Biochemist: The target is an SRPBCC family protein from Bacteroidota.

Target sequence: MIIQKEIIVNKNVADSWKLLGPGFADIYLWASSVNHTEPKGEGFNGATCSERGCETAMGAIKEKILQYSETEHLVKFDIYQGLPAMVKKAIHTWQVTSVGNDKSKFVLNADIQFGGFMGMMMQPMMKIMMSKMFKTMTEDFKYYVEYGKPSESKLKAIKK

Starting minibinder: DLFDKWIELLRNGPDAEEFRPTIRVLKRPKQFLEDLGDDDEETRFAYRQFGRMEEAMEAVVKADEEAAQ

Predicted complex (target, then binder):
Amino acid sequence: MIIQKEIIVNKNVADSWKLLGPGFADIYLWASSVNHTEPKGEGFNGATCSERGCETAMGAIKEKILQYSETEHLVKFDIYQGLPAMVKKAIHTWQVTSVGNDKSKFVLNADIQFGGFMGMMMQPMMKIMMSKMFKTMTEDFKYYVEYGKPSESKLKAIKK
Amino acid sequence: DLFDKWIELLRNGPDAEEFRPTIRVLKRPKQFLEDLGDDDEETRFAYRQFGRMEEAMEAVVKADEEAAQ
């Protein structure tokens, strides 16, 4: 199943890209659901790493960059470890695009496949939960790019 | 209702070994929705269904453990 969230950021695409691509390992600084991040591996196509280990509200995961494009301002990555058994695939594509002077659009696309009886049973409720989590993540991204500091949602998550 | 039928299938399924790790997985989505604090129908529905599934699986695990004594 596909979950896609979009948000307008009141900064140009270059400023948004600095957080998305060059700042790939800095996600724990802004995302409410990510507590810690550790980069690994040699980067390619301008990336500074090839993998990202994250401690999240949903557990510890490992992510591998599949595509990195400075010209398209796009990062595609695969969550290859730490998923529950009922989740068979989780591939993200995150991109920023220009939408006029001093504005950009952040698009979060998640391709998530559930399997087995448990996956089929849980998918509707997991879709609701993940949709809200990804919406919050786009809001956190916007805030951090625009103000250079964590959102109120992120600050609340840290104090918990 | 589809969720009512799934809850019944869980209660009638004796496989406690599959349910133990699944119960742990359910706690995080429930906690996330609770911490989010949205008061809309979709959030209340999802939170309730995670709770119902957790409760059904815990009952099966408890019954299995009691039968083994």
């Amino acid at each position: 199943m596909i979950i896609q969230k979009e948000i307008i950021v009141n900064k140009n695409v270059a400023d948004s890209w600095k957080l998305l691509g060059p700042g790939f390992a800095d996600i724990y600084l802004w995302a409410s659901s990510v507590n810690h991040t550790e980069p690994k591996g040699e980067g390619f196509n301008g990336a500074t790493c090839s993998e990202r280990g994250c401690e999240t509200a949903m557990g510890a995961i490992k992510e591998k960059i599949l595509q990195y494009s400075e010209t398209e301002h796009l990062v595609k990555f695969d969550i290859y470890q730490g998923l529950p058994a009922m989740v068979k695939k989780a591939i993200h594509t995150w991109q920023v695009t220009s939408v006029g002077n001093d504005k950009s659009k952040f698009v979060l696309n998640a391709d998530i496949q559930f399997g087995g009886f448990m996956g089929m049973m849980m998918q509707p409720m997991m879709k609701i939960m993940m949709s809200k989590m990804f919406k919050t993540m786009t809001e956190d991204f916007k805030y951090y790019v625009e103000y250079g500091k964590p959102s109120e949602s992120k600050l609340k998550a840290i104090k918990k | 209702d589809l969720f009512d039928k799934w809850i019944e299938l869980l209660r009638n399924g004796p496989d406690a070994e599959e349910f133990r790790p699944t119960i742990r997985v359910l706690k995080r989505p429930k906690q996330f929705l609770e911490d989010l604090g949205d008061d809309d129908e979709e959030t209340r529905f999802a939170y309730r269904q995670f709770g119902r599934m957790e409760e059904a699986m815990e009952a099966v695990v408890k019954a299995d453990e009691e039968a083994a004594q």

Structural biologist: All structures and binding effects here are model predictions, so experiments might show something different.

Biochemist: Does changing the binder's tryptophan 6 to tyrosine strengthen binding?

Structural biologist: No, predicted binding stays about the same. Trp6, in helix 1, rests against target Met121 and Pro124. The smaller tyrosine keeps only Met121, which appears to be enough. The starting design remains the parent.

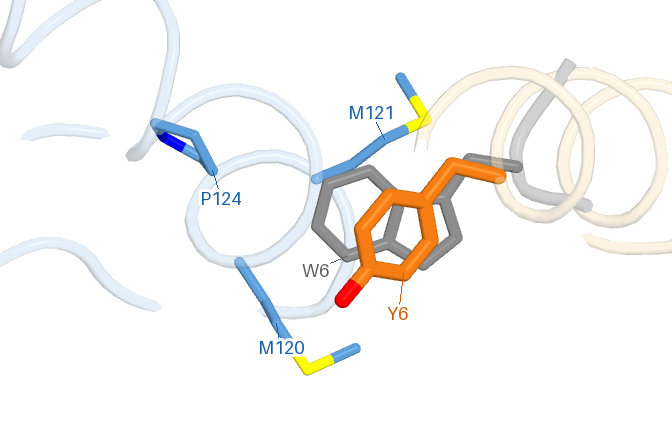
Tryptophan 6 to tyrosine near target Met120, Met121 and Pro124, with the old side chain gray, the new one orange and target residues blue. The close-ups each come from a single predicted structure, whose polar contacts are dashed; a bond that most other predictions lack is treated as absent in the text.

Biochemist: With arginine 28 to glutamate, glutamate 42 to aspartate and methionine 53 to glutamate, does the binder hold on as well as before?

Structural biologist: No, it is predicted to hold on far less well, and the mutant cannot be placed reliably. In the parent, Arg28 touches target Met58, Glu42 pairs with target Lys132, and Met53 nestles among target Met121, Met122 and Met125. Burying a charge among methionines is probably costly, but the three effects cannot be separated.

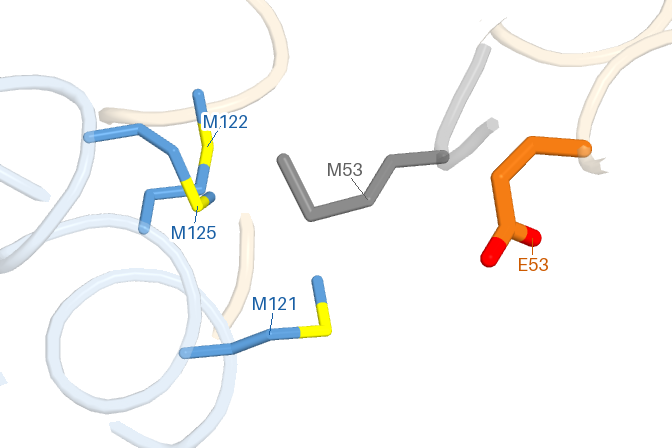
Methionine 53 to glutamate, laid onto the parent's pose, with target Met121, Met122 and Met125.

Biochemist: How does phenylalanine 50 to tyrosine affect predicted affinity?

Structural biologist: It falls, and the binding mode becomes uncertain. Phe50, in helix 3, lies against target Met125 and Met126. That greasy setting may offer a hydroxyl neither room nor a partner.

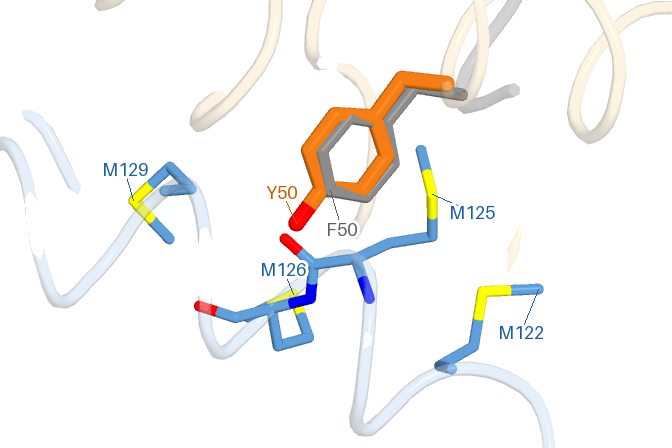
Phenylalanine 50 to tyrosine, with target Met122, Met125, Met126 and Met129.

Biochemist: Does phenylalanine 50 to leucine hurt binding?

Structural biologist: Yes, predicted binding suffers, again without a dependable pose. Leucine is hydrophobic too, but may cover target Met125 and Met126 less well than a broad ring. Phe50 stays.

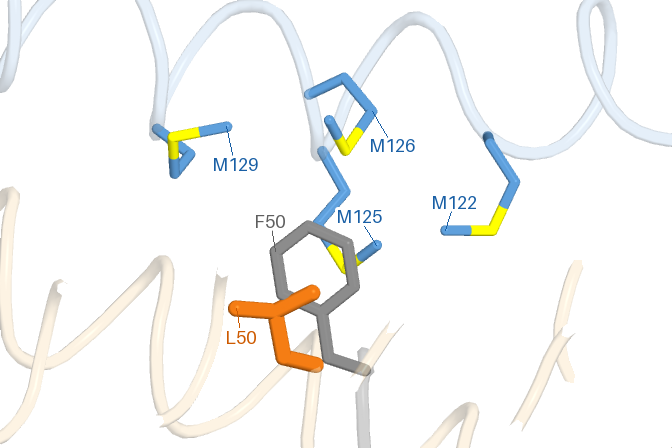
Phenylalanine 50 to leucine, with target Met122, Met125, Met126 and Met129.

Biochemist: What consequence does proline 29 to alanine have?

Structural biologist: Predicted binding becomes much stronger, and this mutant becomes the parent. Pro29 touches target Met58, Met126 and Met129. Alanine keeps only Met129, while binder Thr22 gains target Met86 and Met122. Proline lacks the backbone amide hydrogen that a helix uses, so alanine may let helix 2 settle better along the target.

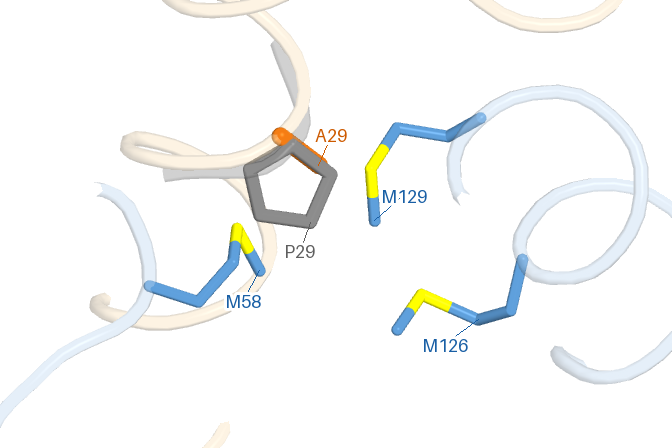
Proline 29 to alanine, with target Met58, Met126 and Met129.

Biochemist: Does phenylalanine 32 to tyrosine strengthen binding?

Structural biologist: No, computed binding hardly moves, so the parent stands. The ring, on helix 2, keeps target Met129 and Met133 but leaves Lys132, and binder Arg28 loses a hydrogen bond to the backbone of target Met58. The retained methionine packing may be what counts.

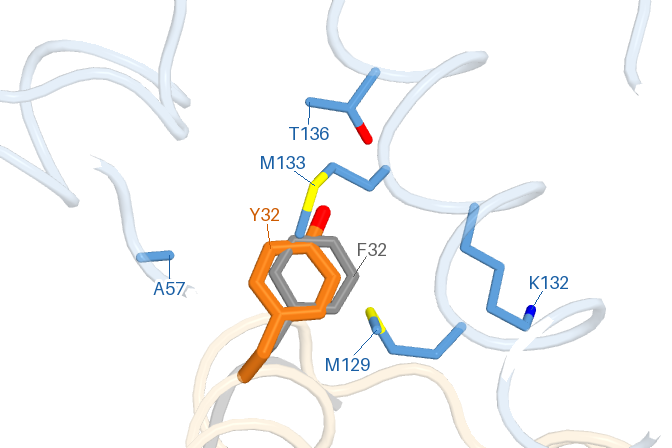
Phenylalanine 32 to tyrosine, with target Ala57, Met129, Lys132, Met133 and Thr136.

Biochemist: Does the glutamate 18 to lysine mutant still hold on as well?

Structural biologist: Yes, about as well in the prediction. Glu18 only grazes target Met118, and lysine finds no lasting partner. Some packing shifts elsewhere, but charge seems unimportant at this fringe position. The parent keeps glutamate.

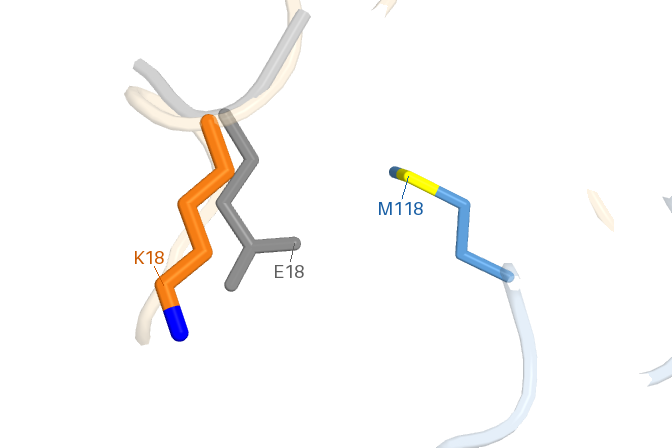
Glutamate 18 to lysine, with target Met118.

Biochemist: What happens to predicted affinity with threonine 43 to serine?

Structural biologist: It holds steady, and Thr43 stays. Both side chains hydrogen-bond to target Lys132 from helix 3, so threonine's methyl group looks dispensable.

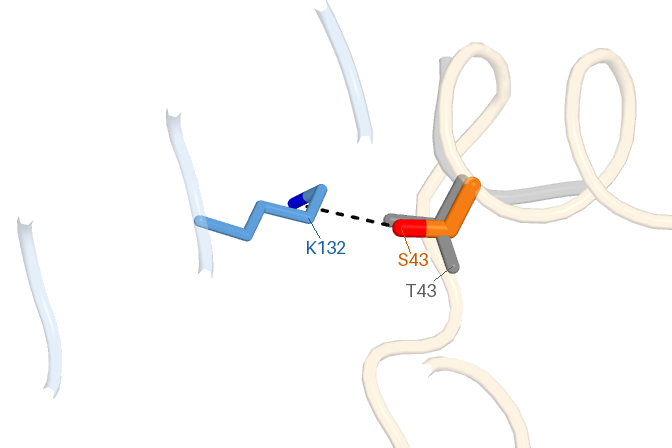
Threonine 43 to serine, with target Lys132.

Biochemist: Do leucine 36 to serine, glutamate 42 to aspartate and alanine 46 to phenylalanine together hurt binding?

Structural biologist: Yes, badly, according to the prediction. Ser36 gives up leucine's packing against target Lys132, and the shorter Asp42 loses both that lysine and target Ile128. Phe46 touches target Met125 and Ile128 as alanine does. Its bulk might wedge the surfaces apart, since binder Leu33 and Phe50 also lose contacts, but no single change can be blamed.

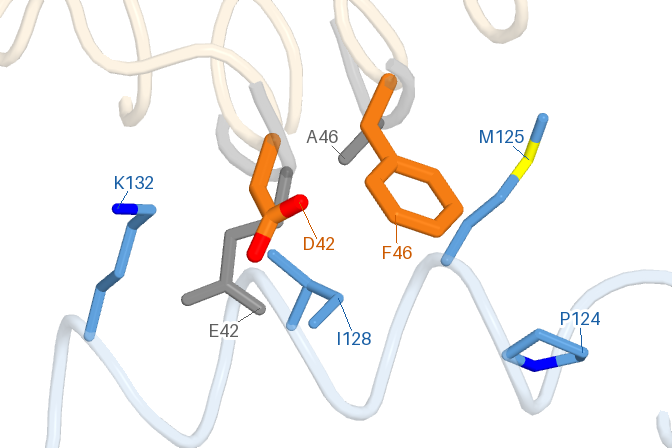
Alanine 46 to phenylalanine and glutamate 42 to aspartate, with target Pro124, Met125, Ile128 and Lys132.

Biochemist: What does methionine 53 to isoleucine do?

Structural biologist: Predicted binding is essentially unchanged, as is the parent. Methionine reaches target Met121 and Met122 from helix 3, whereas the shorter, branched isoleucine reaches only Met121. Staying hydrophobic may matter more here than exact shape.

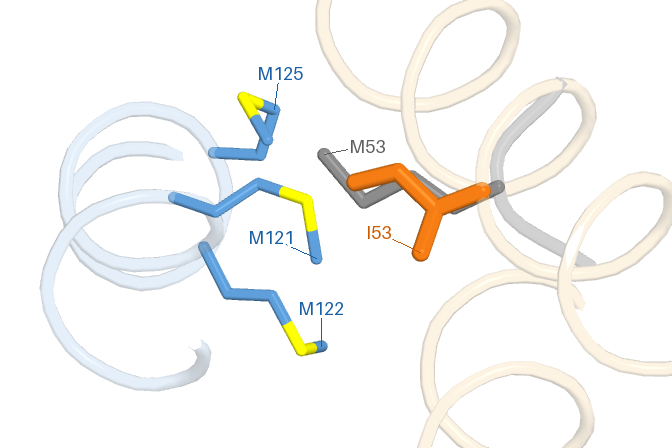
Methionine 53 to isoleucine, with target Met121, Met122 and Met125.

Biochemist: With Ala29 in place, does phenylalanine 50 to leucine strengthen binding?

Structural biologist: No, predicted binding gets weaker. In this parent the ring spans target Met125, Met126 and Met129, and leucine retains only Met125, which supports the idea of poorer coverage. Binder Phe3 and Thr22 lose some packing too, although Val25 gains target Met86.

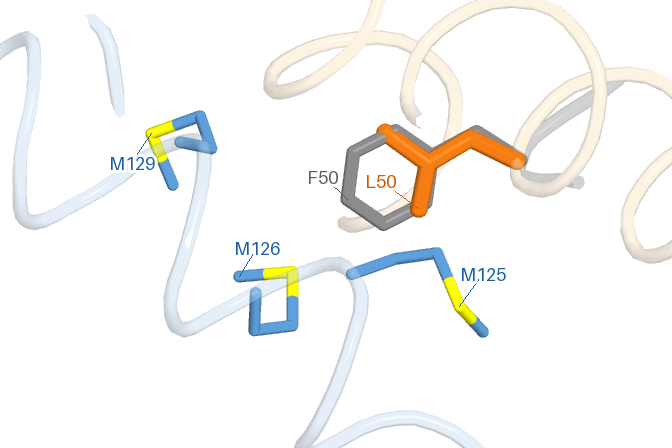
Phenylalanine 50 to leucine, with target Met125, Met126 and Met129.

Biochemist: Does the binder hold on as well with leucine 9 to aspartate, phenylalanine 32 to lysine and phenylalanine 45 to tyrosine?

Structural biologist: No, it is expected to hold on less well. Asp9 puts a charge against target Phe117, where leucine offers a nonpolar match. Lys32 keeps target Met129 and Met133 and hydrogen-bonds to target Ser33, but loses Lys132. Tyr45 leaves target Met125 and only brushes Ile128. Poorer hydrophobic packing overall is a plausible cause.

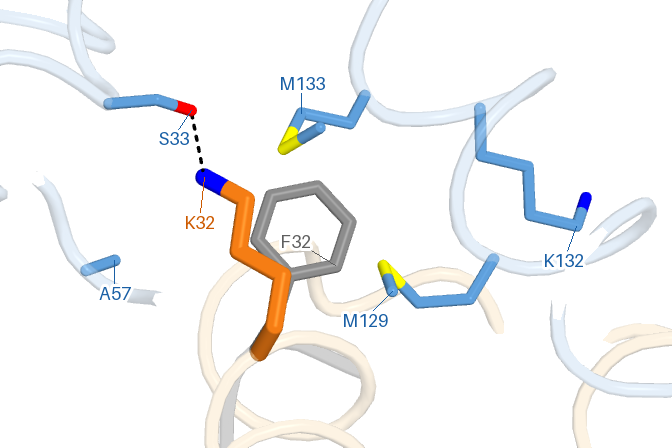
Phenylalanine 32 to lysine, with target Ser33, Ala57, Met129, Lys132 and Met133.

Biochemist: How does predicted affinity respond to aspartate 40 to asparagine?

Structural biologist: It falls, so Asp40 stays. From the loop between helices 2 and 3, aspartate forms a salt bridge with target Lys132. Asparagine is similar in size but neutral, and scarcely meets the lysine, which suggests that the charge itself matters.

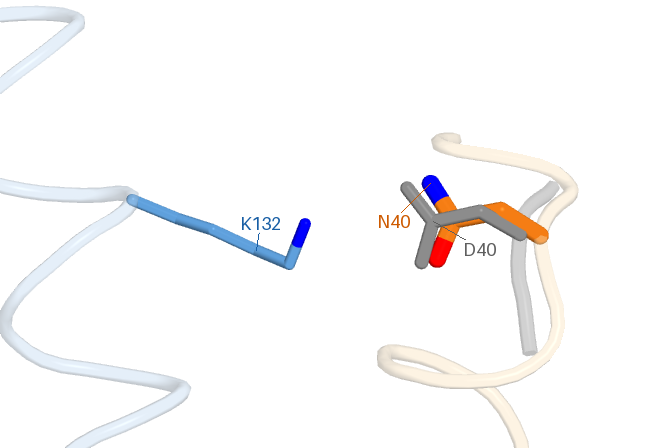
Aspartate 40 to asparagine, with target Lys132.

Biochemist: Does arginine 28 to lysine hurt binding?

Structural biologist: No, modelled binding is about the same, and the parent is kept. Lysine still lies against target Met58 but lacks arginine's hydrogen bond to that residue's backbone, so the bond seems to add little.

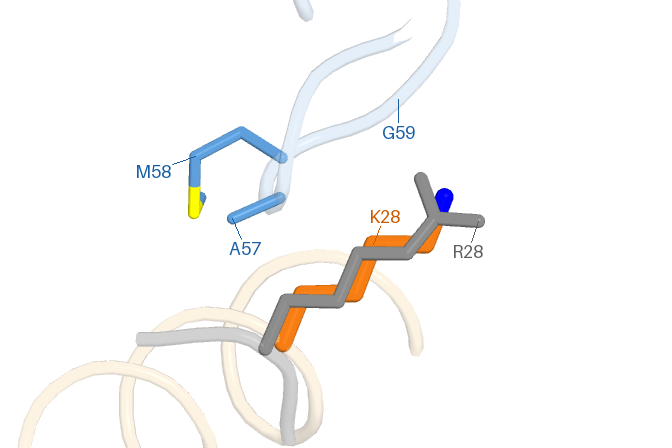
Arginine 28 to lysine, with target Ala57, Met58 and Gly59.

Biochemist: What follows from phenylalanine 3 to tyrosine, glycine 13 to serine and glutamine 49 to asparagine?

Structural biologist: Predicted binding becomes stronger, and all three pass into the new parent. Tyr3, in helix 1, keeps the contact with target Met125 and adds a hydrogen bond to the backbone of target Met121. Asn49 touches Met125 as glutamine does, and loop position 13 has no stable target contact either way. The new bond is a tempting explanation, but this mutant doesn't isolate it.

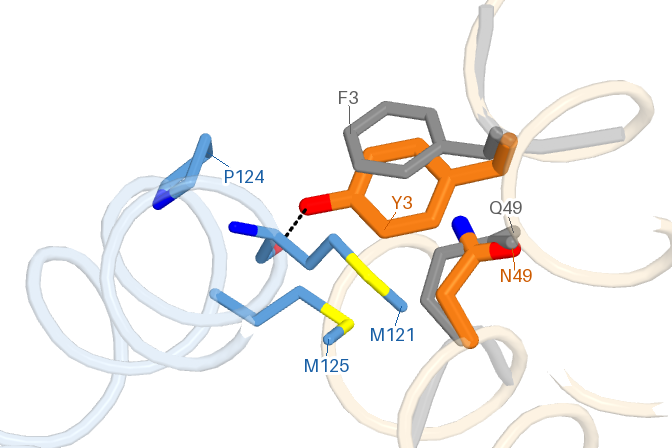
Phenylalanine 3 to tyrosine and glutamine 49 to asparagine, with target Met121, Pro124 and Met125.

Biochemist: Do aspartate 35 to asparagine, glutamate 42 to aspartate and phenylalanine 50 to leucine strengthen binding?

Structural biologist: No, predicted binding stays about the same, and none is carried forward. Asn35 loses the salt bridge to target Lys160, Asp42 loses the one to target Lys132 while keeping Ile128, and Leu50 again keeps only target Met125. The contacts don't explain why these losses are tolerated. Evidently the cost of Leu50 depends on the surrounding sequence.

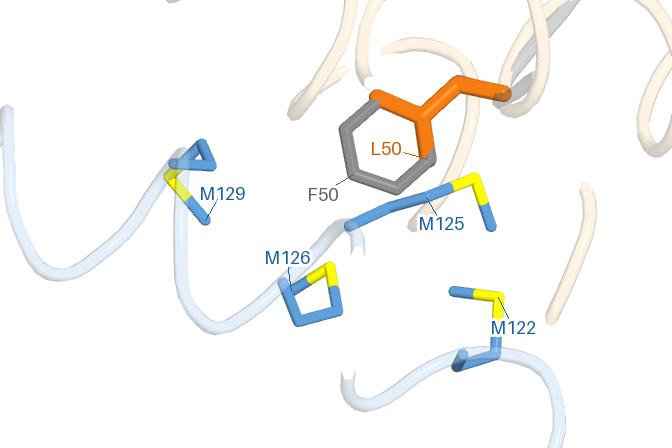
Phenylalanine 50 to leucine, with target Met122, Met125, Met126 and Met129.

Biochemist: Does the asparagine 49 to leucine mutant hold on as well as the parent?

Structural biologist: No, its predicted hold is weaker, so Asn49 stays. Leucine still touches target Met125, but binder Tyr3 loses its hydrogen bond and packing, and binder Glu42 packs less against target Lys132. The branched hydrophobic side chain may disturb its neighbors' fit, even though it faces a methionine.

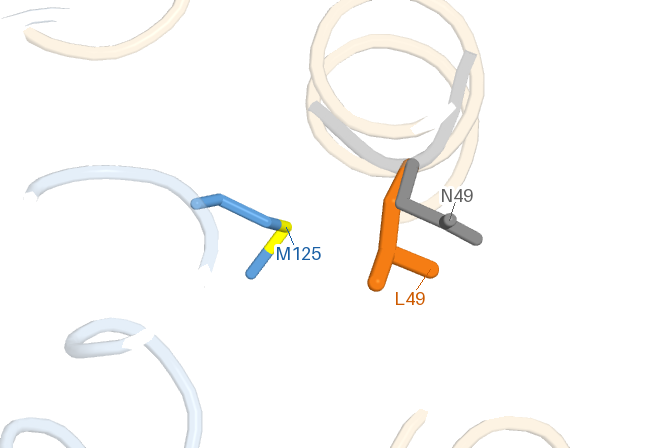
Asparagine 49 to leucine, with target Met125.

Biochemist: What does tyrosine 3 to leucine do to predicted affinity?

Structural biologist: It holds steady, and Tyr3 remains. Leucine keeps target Met125 without the hydrogen bond to Met121. Binder Trp6 and Phe45 gain target Phe117 and Met125 respectively, while Ala29 loses target Met129. The gains may compensate, but the bond is apparently not essential and may not explain the earlier improvement.

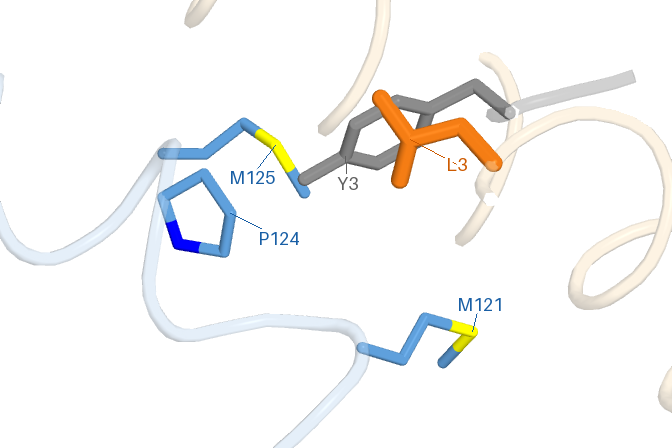
Tyrosine 3 to leucine, with target Met121, Pro124 and Met125.

Biochemist: Do arginine 28 to glycine, phenylalanine 32 to proline and phenylalanine 50 to tyrosine hurt binding?

Structural biologist: Yes, predicted binding is far weaker, with no trustworthy pose. The changes remove the side chain that meets target Met58 and the ring against target Met129, Lys132 and Met133. Glycine and proline could also destabilize helix 2, and Tyr50 is unfavorable alone in the starting design. Their individual shares are unknown.

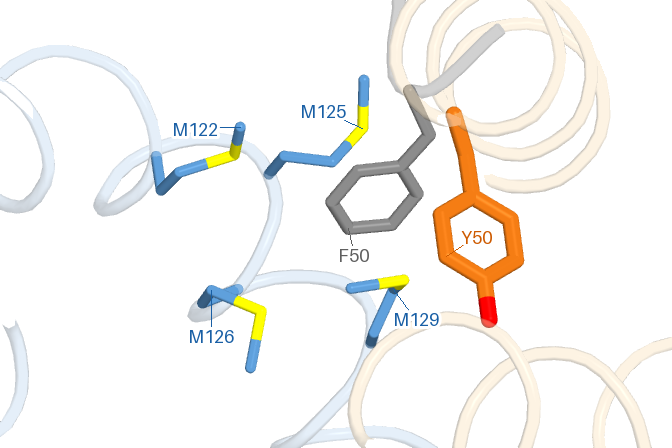
Phenylalanine 50 to tyrosine, with target Met122, Met125, Met126 and Met129.

Biochemist: Which design comes out best overall?

Structural biologist: The one combining proline 29 to alanine, phenylalanine 3 to tyrosine, glycine 13 to serine and glutamine 49 to asparagine. It is predicted to bind far better than the start, with a confidently modelled interface.

Final sequence: DLYDKWIELLRNSPDAEEFRPTIRVLKRAKQFLEDLGDDDEETRFAYRNFGRMEEAMEAVVKADEEAAQ

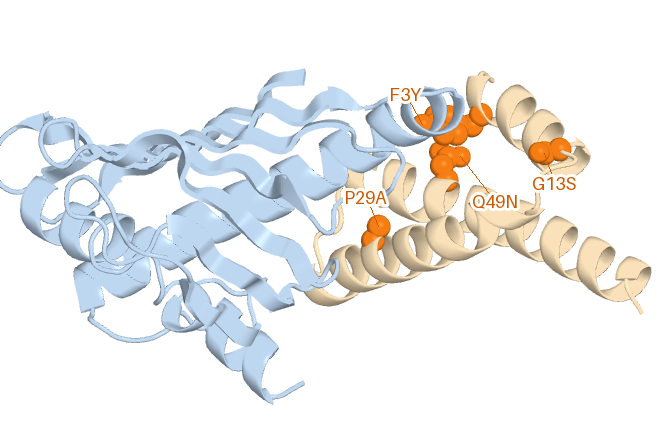
The whole final complex, with the target pale blue, the binder pale orange and side chains that differ from the start as orange spheres.

Biochemist: So what does this target want from a binder?

Structural biologist: The predictions favor broad nonpolar coverage of its methionine-rich helical surface, from Phe117 to Met133. Binder positions 3, 6, 9, 10, 19, 22, 26, 32, 33, 50, 53 and 57 supply much of that. Phenylalanine is the safest choice at 50, whereas 3 accepts leucine, 6 and 32 accept tyrosine, and 53 accepts isoleucine. Alanine is strongly favored over proline at 29.

They also favor a negative charge at binder position 40, facing target Lys132. Binder Asp38, Glu42 and the hydroxyl at 43 surround the same lysine, though Glu42's salt bridge is not always needed.

Avoid tyrosine at 50, leucine at 49 and asparagine at 40, each predicted to weaken binding alone. Leucine at 50 usually does too. Charges at 9 or 53, bulk at 46, serine at 36, and glycine at 28 or proline at 32 also look risky, though that evidence comes only from combined changes.